# Designing a minibinder for a PilZ domain-containing protein

A histidine sits on an exposed strand at the heart of this site, offering a binder both its ring and its backbone. It belongs to our target, a PilZ domain-containing protein from Thalassolituus.

Target sequence: MPNDVIDKMAESPKSSNPTQIGSSDDALINDFKIVFKRRDWLCIFHGDQDGQLSWLSTEGLVVTAAKRLPVGCQVWISLRSPYHILHRIPADIVRAEPCKNSFRYSMRFQLEELPEEGRRGARMVLQQLTHSLQH

Starting binder, 68 residues: DQEKTVTIEEAKKLLKEFQKMVDEAWKKGDDDDDNFFIFSVQEDNKGKAKVYFFRRRRKKKKKKKKKK

Predicted complex (target, then binder):
């Protein structure tokens, strides 16, 4: 049995028929809106950028975006899904891969910078979002 | 930093209001690093929604920077 068939079958009757309005619905990765910008004072000169999300976990995410930022750059991330908003999550860029006219960034959340209640809340929401994306 | 139960319609309305607030906060360019917040909606099994909101309290902390 070919292994790749299972991955392709996931596009079929997988998802997006929520039985109720609410946050327990599965979310498609394309429903996420990601915006991020540098955390330092140079953000005045560089502005923000939209990111196309390709992967999310409780530890980080991968986005594709147009503007160049160096590895190690610290950023604020605003992550929005249909039922959740995480505004100004601290993170840093741990990998940047050039693509055609853009860059694919791997970013690691720095949740330890948040106060304890916010850290727990952010982790909880990230767990819910990651679970929804997996099915 | 508070949690409350509301109707589904109220939860949708709040979600739109917070989305607008996020858009405005990004555009404003934030002088203050204390503007982290979370908004989350969970539907309960009674046809209502539990809304979770947390905001880091803005600290005007000039006094703490005055330690020796």
């Amino acid at each position: 049995m070919p292994n790749d068939v299972i991955d392709k079958m996931a596009e079929s009757p997988k998802s997006s028929n929520p039985t109720q309005i609410g946050s327990s619905d599965d979310a498609l990765i394309n429903d996420f809106k990601i915006v991020f910008k540098r955390r330092d004072w140079l953000c005045i000169f560089h502005g923000d950028q939209d990111g196309q999300l390709s992967w999310l976990s409780t530890e980080g995410l991968v986005v594709t975006a147009a503007k160049r930022l160096p590895v190690g750059c610290q950023v604020w991330i605003s992550l929005r899904s249909p039922y959740h908003i995480l505004h100004r999550i601290p993170a840093d860029i741990v990998r940047a891969e050039p693509c055609k006219n853009s860059f694919r960034y791997s970013m690691r959340f720095q949740l330890e910078e948040l106060p304890e209640e916010g850290r727990r809340g952010a982790r909880m929401v990230l767990q819910q979002l990651t679970h929804s994306l997996q099915h | 930093d508070q949690e409350k139960t509301v109707t589904i319609e109220e939860a949708k309305k709040l979600l739109k209001e917070f989305q607008k607030m996020v858009d405005e906060a990004w555009k404003k360019g934030d002088d203050d690093d204390d503007n982290f917040f979370i908004f989350s909606v969970q539907e309960d099994n009674k046809g209502k929604a539990k809304v979770y909101f947390f905001r880091r309290r803005r600290k005007k902390k000039k006094k703490k920077k005055k330690k020796k």

That histidine is H87. The binder pairs one strand with the target's Y83, I85 and H87, lays a helix alongside, and reaches the target's helix with its next strand. All structures and binding outcomes here are predictions from modelled interfaces, not measurements. Each variant is compared with the template, the best design so far. Replacements are always in the binder.

## D to W at position 23

Does D to W at position 23 help or hurt? It is predicted to hurt. In the binder's helix, D23 forms a salt bridge with the target's R80. Tryptophan brings bulk and no charge, which may explain the result, but the variant has no reliable pose to inspect. D23 stays.

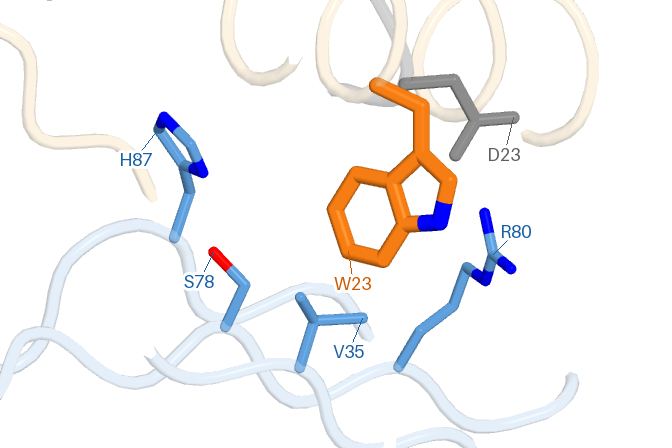
D to W at position 23 near the target's R80 and H87, with the old side chain gray, the new one orange and target residues blue. Dashes in these pictures mark polar contacts in a single prediction; the text follows the consensus of the predictions, so the two can differ.

## V to M at position 41

Is the variant with V to M at position 41 a stronger or weaker binder than the template? Stronger, by prediction. Both residues make a backbone hydrogen bond with the target's Y83, but the longer methionine also packs against it, probably outweighing a lost hydrogen bond between the binder's Q42 and the target's Q128. This becomes the template.

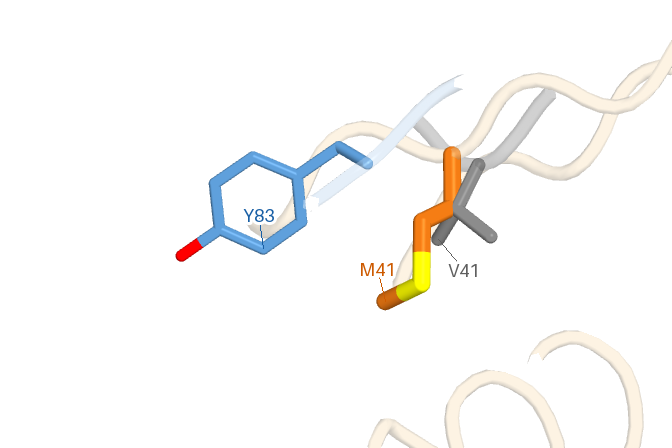
V to M at position 41, with the target's Y83.

## K to V at position 68

Is the interaction likely to be reinforced by K to V at position 68? No, it is likely left as is. Neither residue makes lasting contact with the target from the binder's tail, and K68 stays.

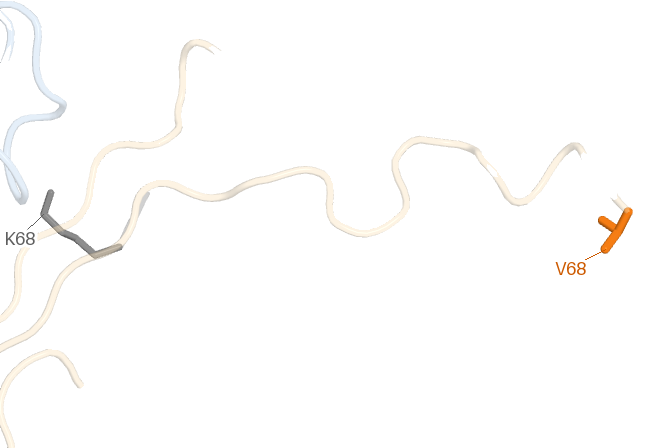
K to V at position 68, with the old binder overlaid on the new pose and no target residue nearby.

## F to M at position 39

Does F to M at position 39 help or hurt? It hurts in the model. The backbone hydrogen bond to the target's I85 survives, but packing against I85 disappears. A broad ring seems to cover this hydrophobic residue better than a flexible chain, so F39 stays.

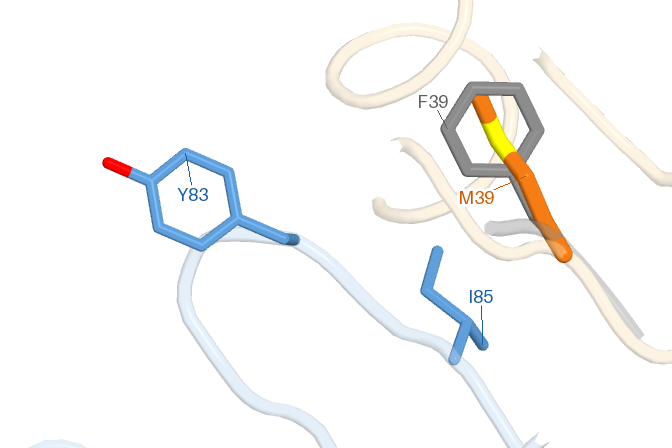
F to M at position 39, with the target's Y83 and I85.

## F to I at position 37

Does F to I at position 37 make a stronger or weaker binder? A stronger one, as computed. Isoleucine keeps the backbone hydrogen bond and packing with the target's H87 but gives up I85, while the binder's S40 loses the target's H84. These contacts do not explain the gain, though isoleucine's preference for strands might. I37 joins the template.

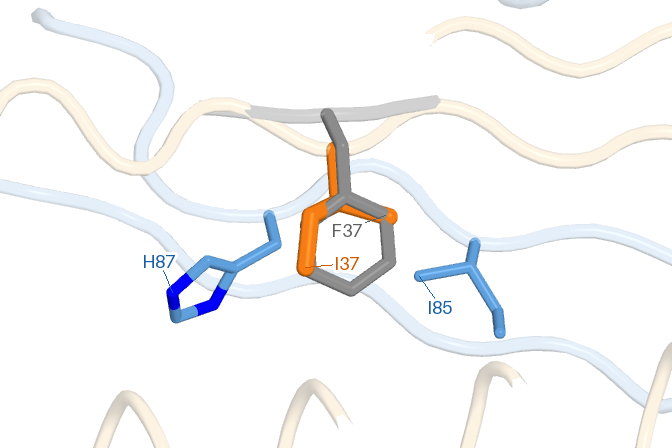
F to I at position 37, with the target's I85 and H87.

## F to Y at position 36

Is F to Y at position 36 likely to reinforce the interaction? No, little change is predicted. Phenylalanine touches the target's I89, L114 and G118, while tyrosine touches L114 and P115. The exchange appears even, and F36 stays.

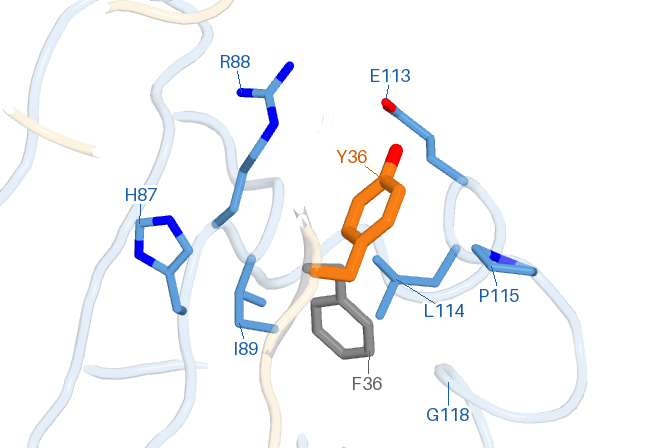
F to Y at position 36, with the target's I89, L114, P115 and G118.

## A to D at position 25

Does A to D at position 25 help or hurt? The prediction is that it helps. From the binder's helix, alanine simply rests against the target's H87. Aspartate hydrogen-bonds to H87 and forms a salt bridge with R88, so its negative charge appears well matched here. D25 is carried forward.

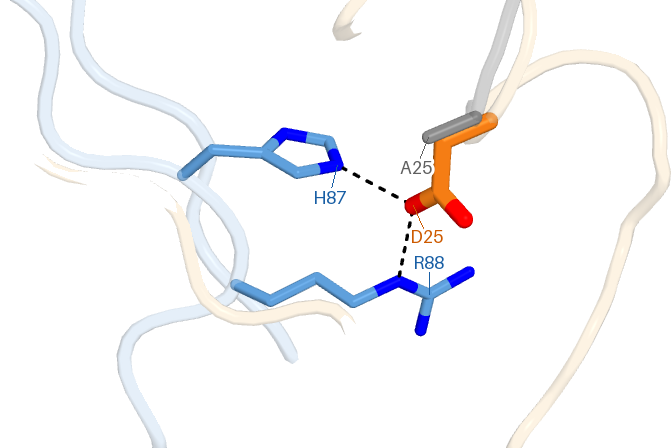
A to D at position 25, with the target's H87 and R88.

## D to Y at position 34

Is the variant with D to Y at position 34 stronger or weaker? It is modelled as stronger. Aspartate has no stable partner, whereas tyrosine packs against the target's W76 and R88, whose flat groups suit an aromatic ring. The binder's D25 and W26 also gain hydrogen bonds involving backbone atoms. Y34 enters the template.

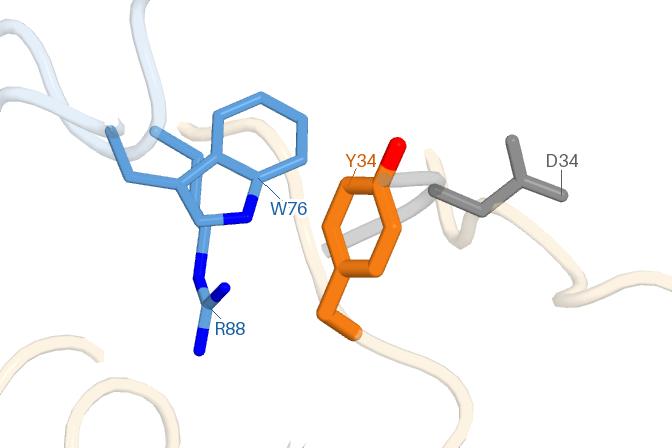
D to Y at position 34, with the target's W76 and R88 and the old binder overlaid on the new pose.

## L to A at position 15, I to A at 37, R to K at 56

Are L to A at 15, I to A at 37 and R to K at 56 likely to reinforce the interaction? No, they likely undermine it. A15 only grazes the target's I85, which leucine packs against, and K56 loses arginine's salt bridge with E117. A37 keeps its H87 contacts. No single replacement can be blamed, and none is kept.

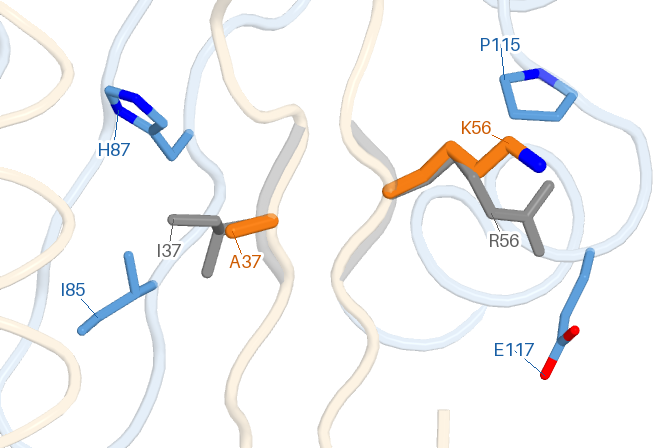
I to A at position 37 and R to K at 56, with the target's I85, H87, P115 and E117.

## R to I at position 58

Does R to I at position 58 help or hurt? Neither, by prediction. Arginine brushes the target's E113, L114 and P115. Isoleucine packs on P115, apparently too little to matter, and R58 stays.

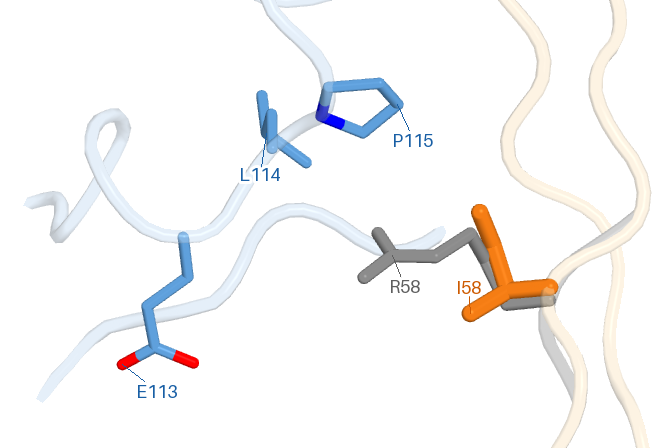
R to I at position 58, with the target's E113, L114 and P115.

## N to L at position 35

Does N to L at position 35 give a stronger or weaker binder? Neither: it is computed to be on par with the template. Both residues only skim the target's H87 and R88, and contacts elsewhere come and go. N35 stays.

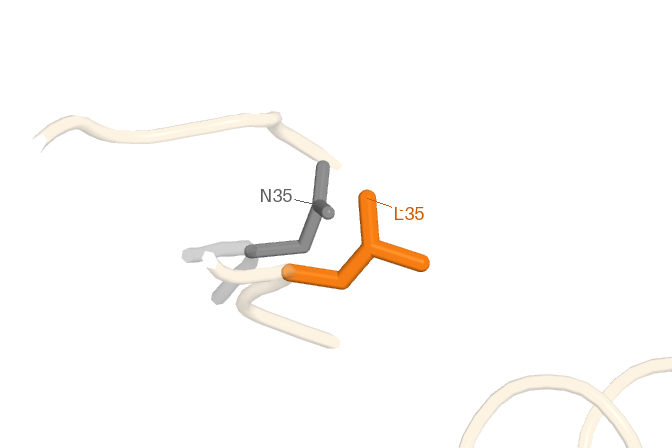
N to L at position 35, with no target residue close enough to draw.

## K to R at position 12

Is the interaction likely to be reinforced by K to R at position 12? No, it likely stays the same. This helix position keeps its positive charge and has no steady target partner either way. K12 stays.

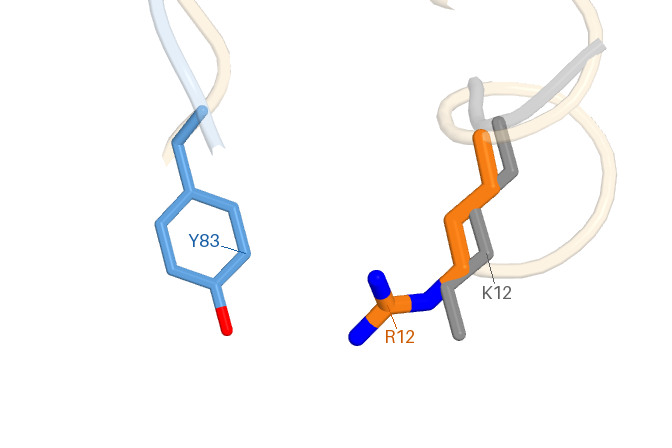
K to R at position 12, with the target's Y83.

## V to A at position 22

Does V to A at position 22 help or hurt? Neither, in the model. Alanine keeps valine's contact with the target's H87 but loses I85. The binder's Q19 picks up I85, perhaps compensating. V22 stays.

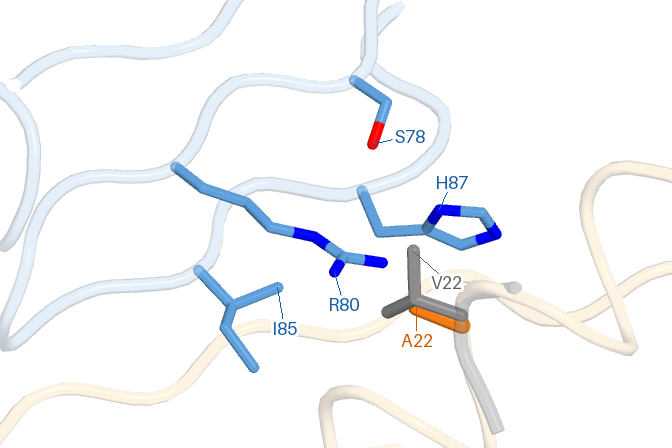
V to A at position 22, with the target's I85 and H87.

## F to L at position 54

Is the variant with F to L at position 54 stronger or weaker? It is predicted to be about level. Phenylalanine covers E117 and G118 on the target's helix, and leucine only E117, so the full ring seems dispensable. F54 stays.

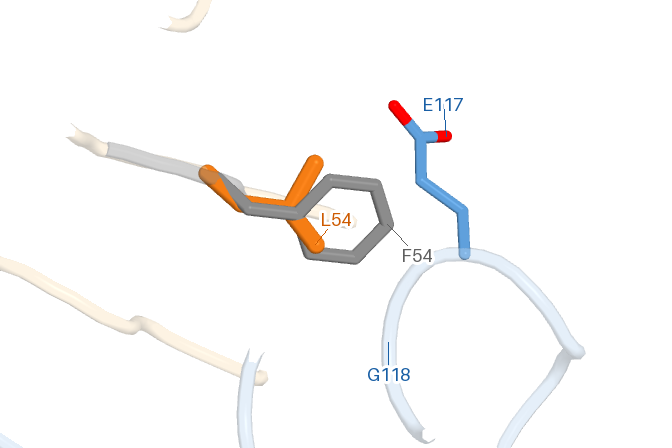
F to L at position 54, with the target's E117 and G118.

## D to G at position 1, F to L at 36, R to V at 56

Are D to G at 1, F to L at 36 and R to V at 56 likely to reinforce the interaction? Yes, they likely do. Glycine removes a negative charge near the target's E117 and makes a backbone hydrogen bond to it, although V56 gives up the E117 salt bridge. L36 keeps the target's L114 and trades I89 and G118 for P115. The binder's D31 gains salt bridges with the target's K37 and R88. Credit cannot be divided, and all three replacements enter the template.

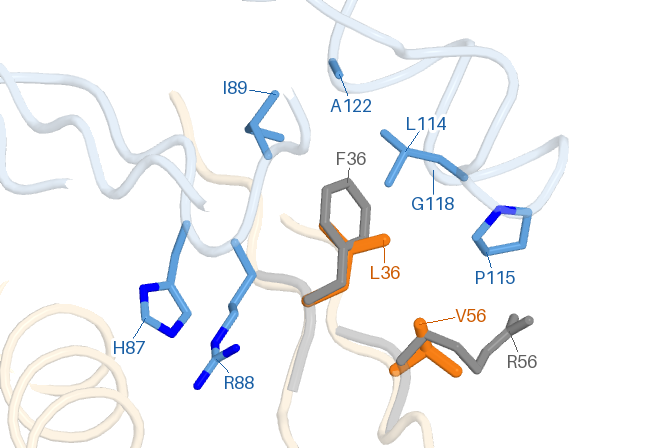
F to L at position 36 and R to V at 56, with the target's I89, L114, P115 and G118.

## S to I at position 40

Does S to I at position 40 help or hurt? It is expected to hurt. Both touch the target's H84, but isoleucine trades serine's hydrogen bond with Q128 for packing on M124 and V125. The binder's I38 loses V125, and its D31 loses its salt bridges. A small polar residue seems to fit better, so S40 stays.

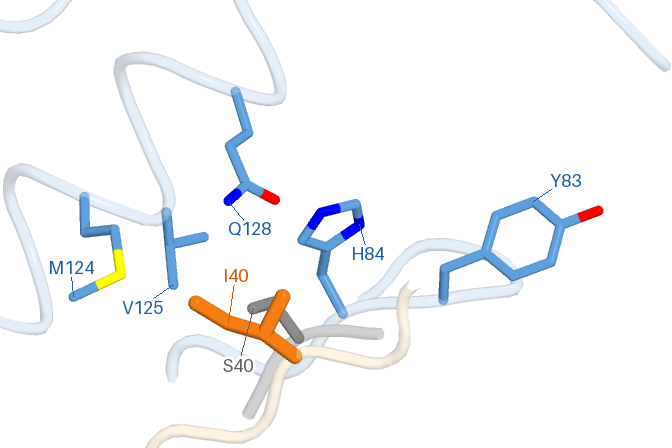
S to I at position 40, with the target's H84, M124, V125 and Q128.

## F to Y at position 54

Does F to Y at position 54 make a stronger or weaker binder? Neither, as modelled. Both rings lie on the target's E117 and G118, and the hydroxyl adds no evident contact. F54 stays.

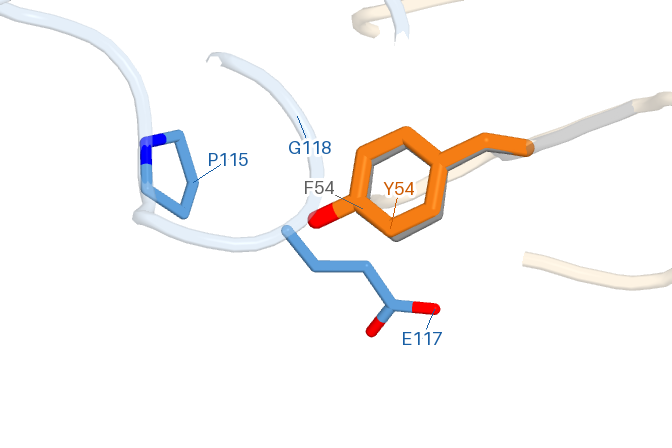
F to Y at position 54, with the target's E117 and G118.

## I to F at position 37

Is I to F at position 37 likely to reinforce the interaction? No, it likely undermines it. Contacts with the target's H87 persist, but the binder's D31 loses its salt bridges and L36 loses the target's P115. The larger ring may shift its neighbours. I37 stays, again preferred over phenylalanine.

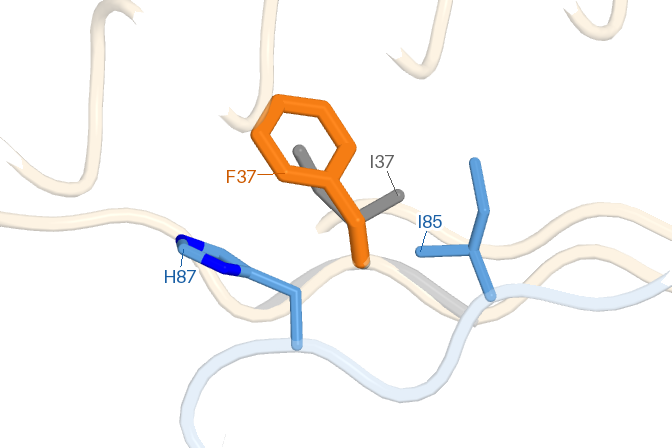
I to F at position 37, with the target's I85 and H87.

## The resulting design

The best design carries G1, D25, Y34, L36, I37, M41 and V56. It is predicted to bind far better than the start, with a confidently modelled interface.

Final sequence: GQEKTVTIEEAKKLLKEFQKMVDEDWKKGDDDDYNLIIFSMQEDNKGKAKVYFFRVRRKKKKKKKKKK

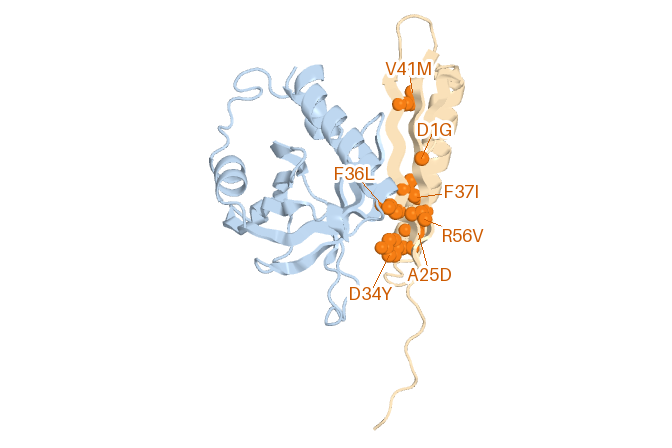
The final complex, with the target pale blue, the binder pale orange and changed side chains as orange spheres.

## What this target wants

The predictions favor a strand whose positions 37, 39 and 41 pair with the target's H87, I85 and Y83. They prefer isoleucine at 37, an aromatic ring at 39 and a long hydrophobic side chain at 41, with a small polar residue at 40 facing the target's Q128. The binder's W26 and I38 pack broadly, though neither is varied here.

Around this strand, the models favor acidic residues at 23, 25 and 31 facing the target's R80, R88 and K37, and a ring at 34 against its W76 and R88. Positions 12, 22, 35, 36, 54, 58 and 68 tolerate the replacements tried. The predictions argue against tryptophan at 23, phenylalanine at 37, methionine at 39 and isoleucine at 40.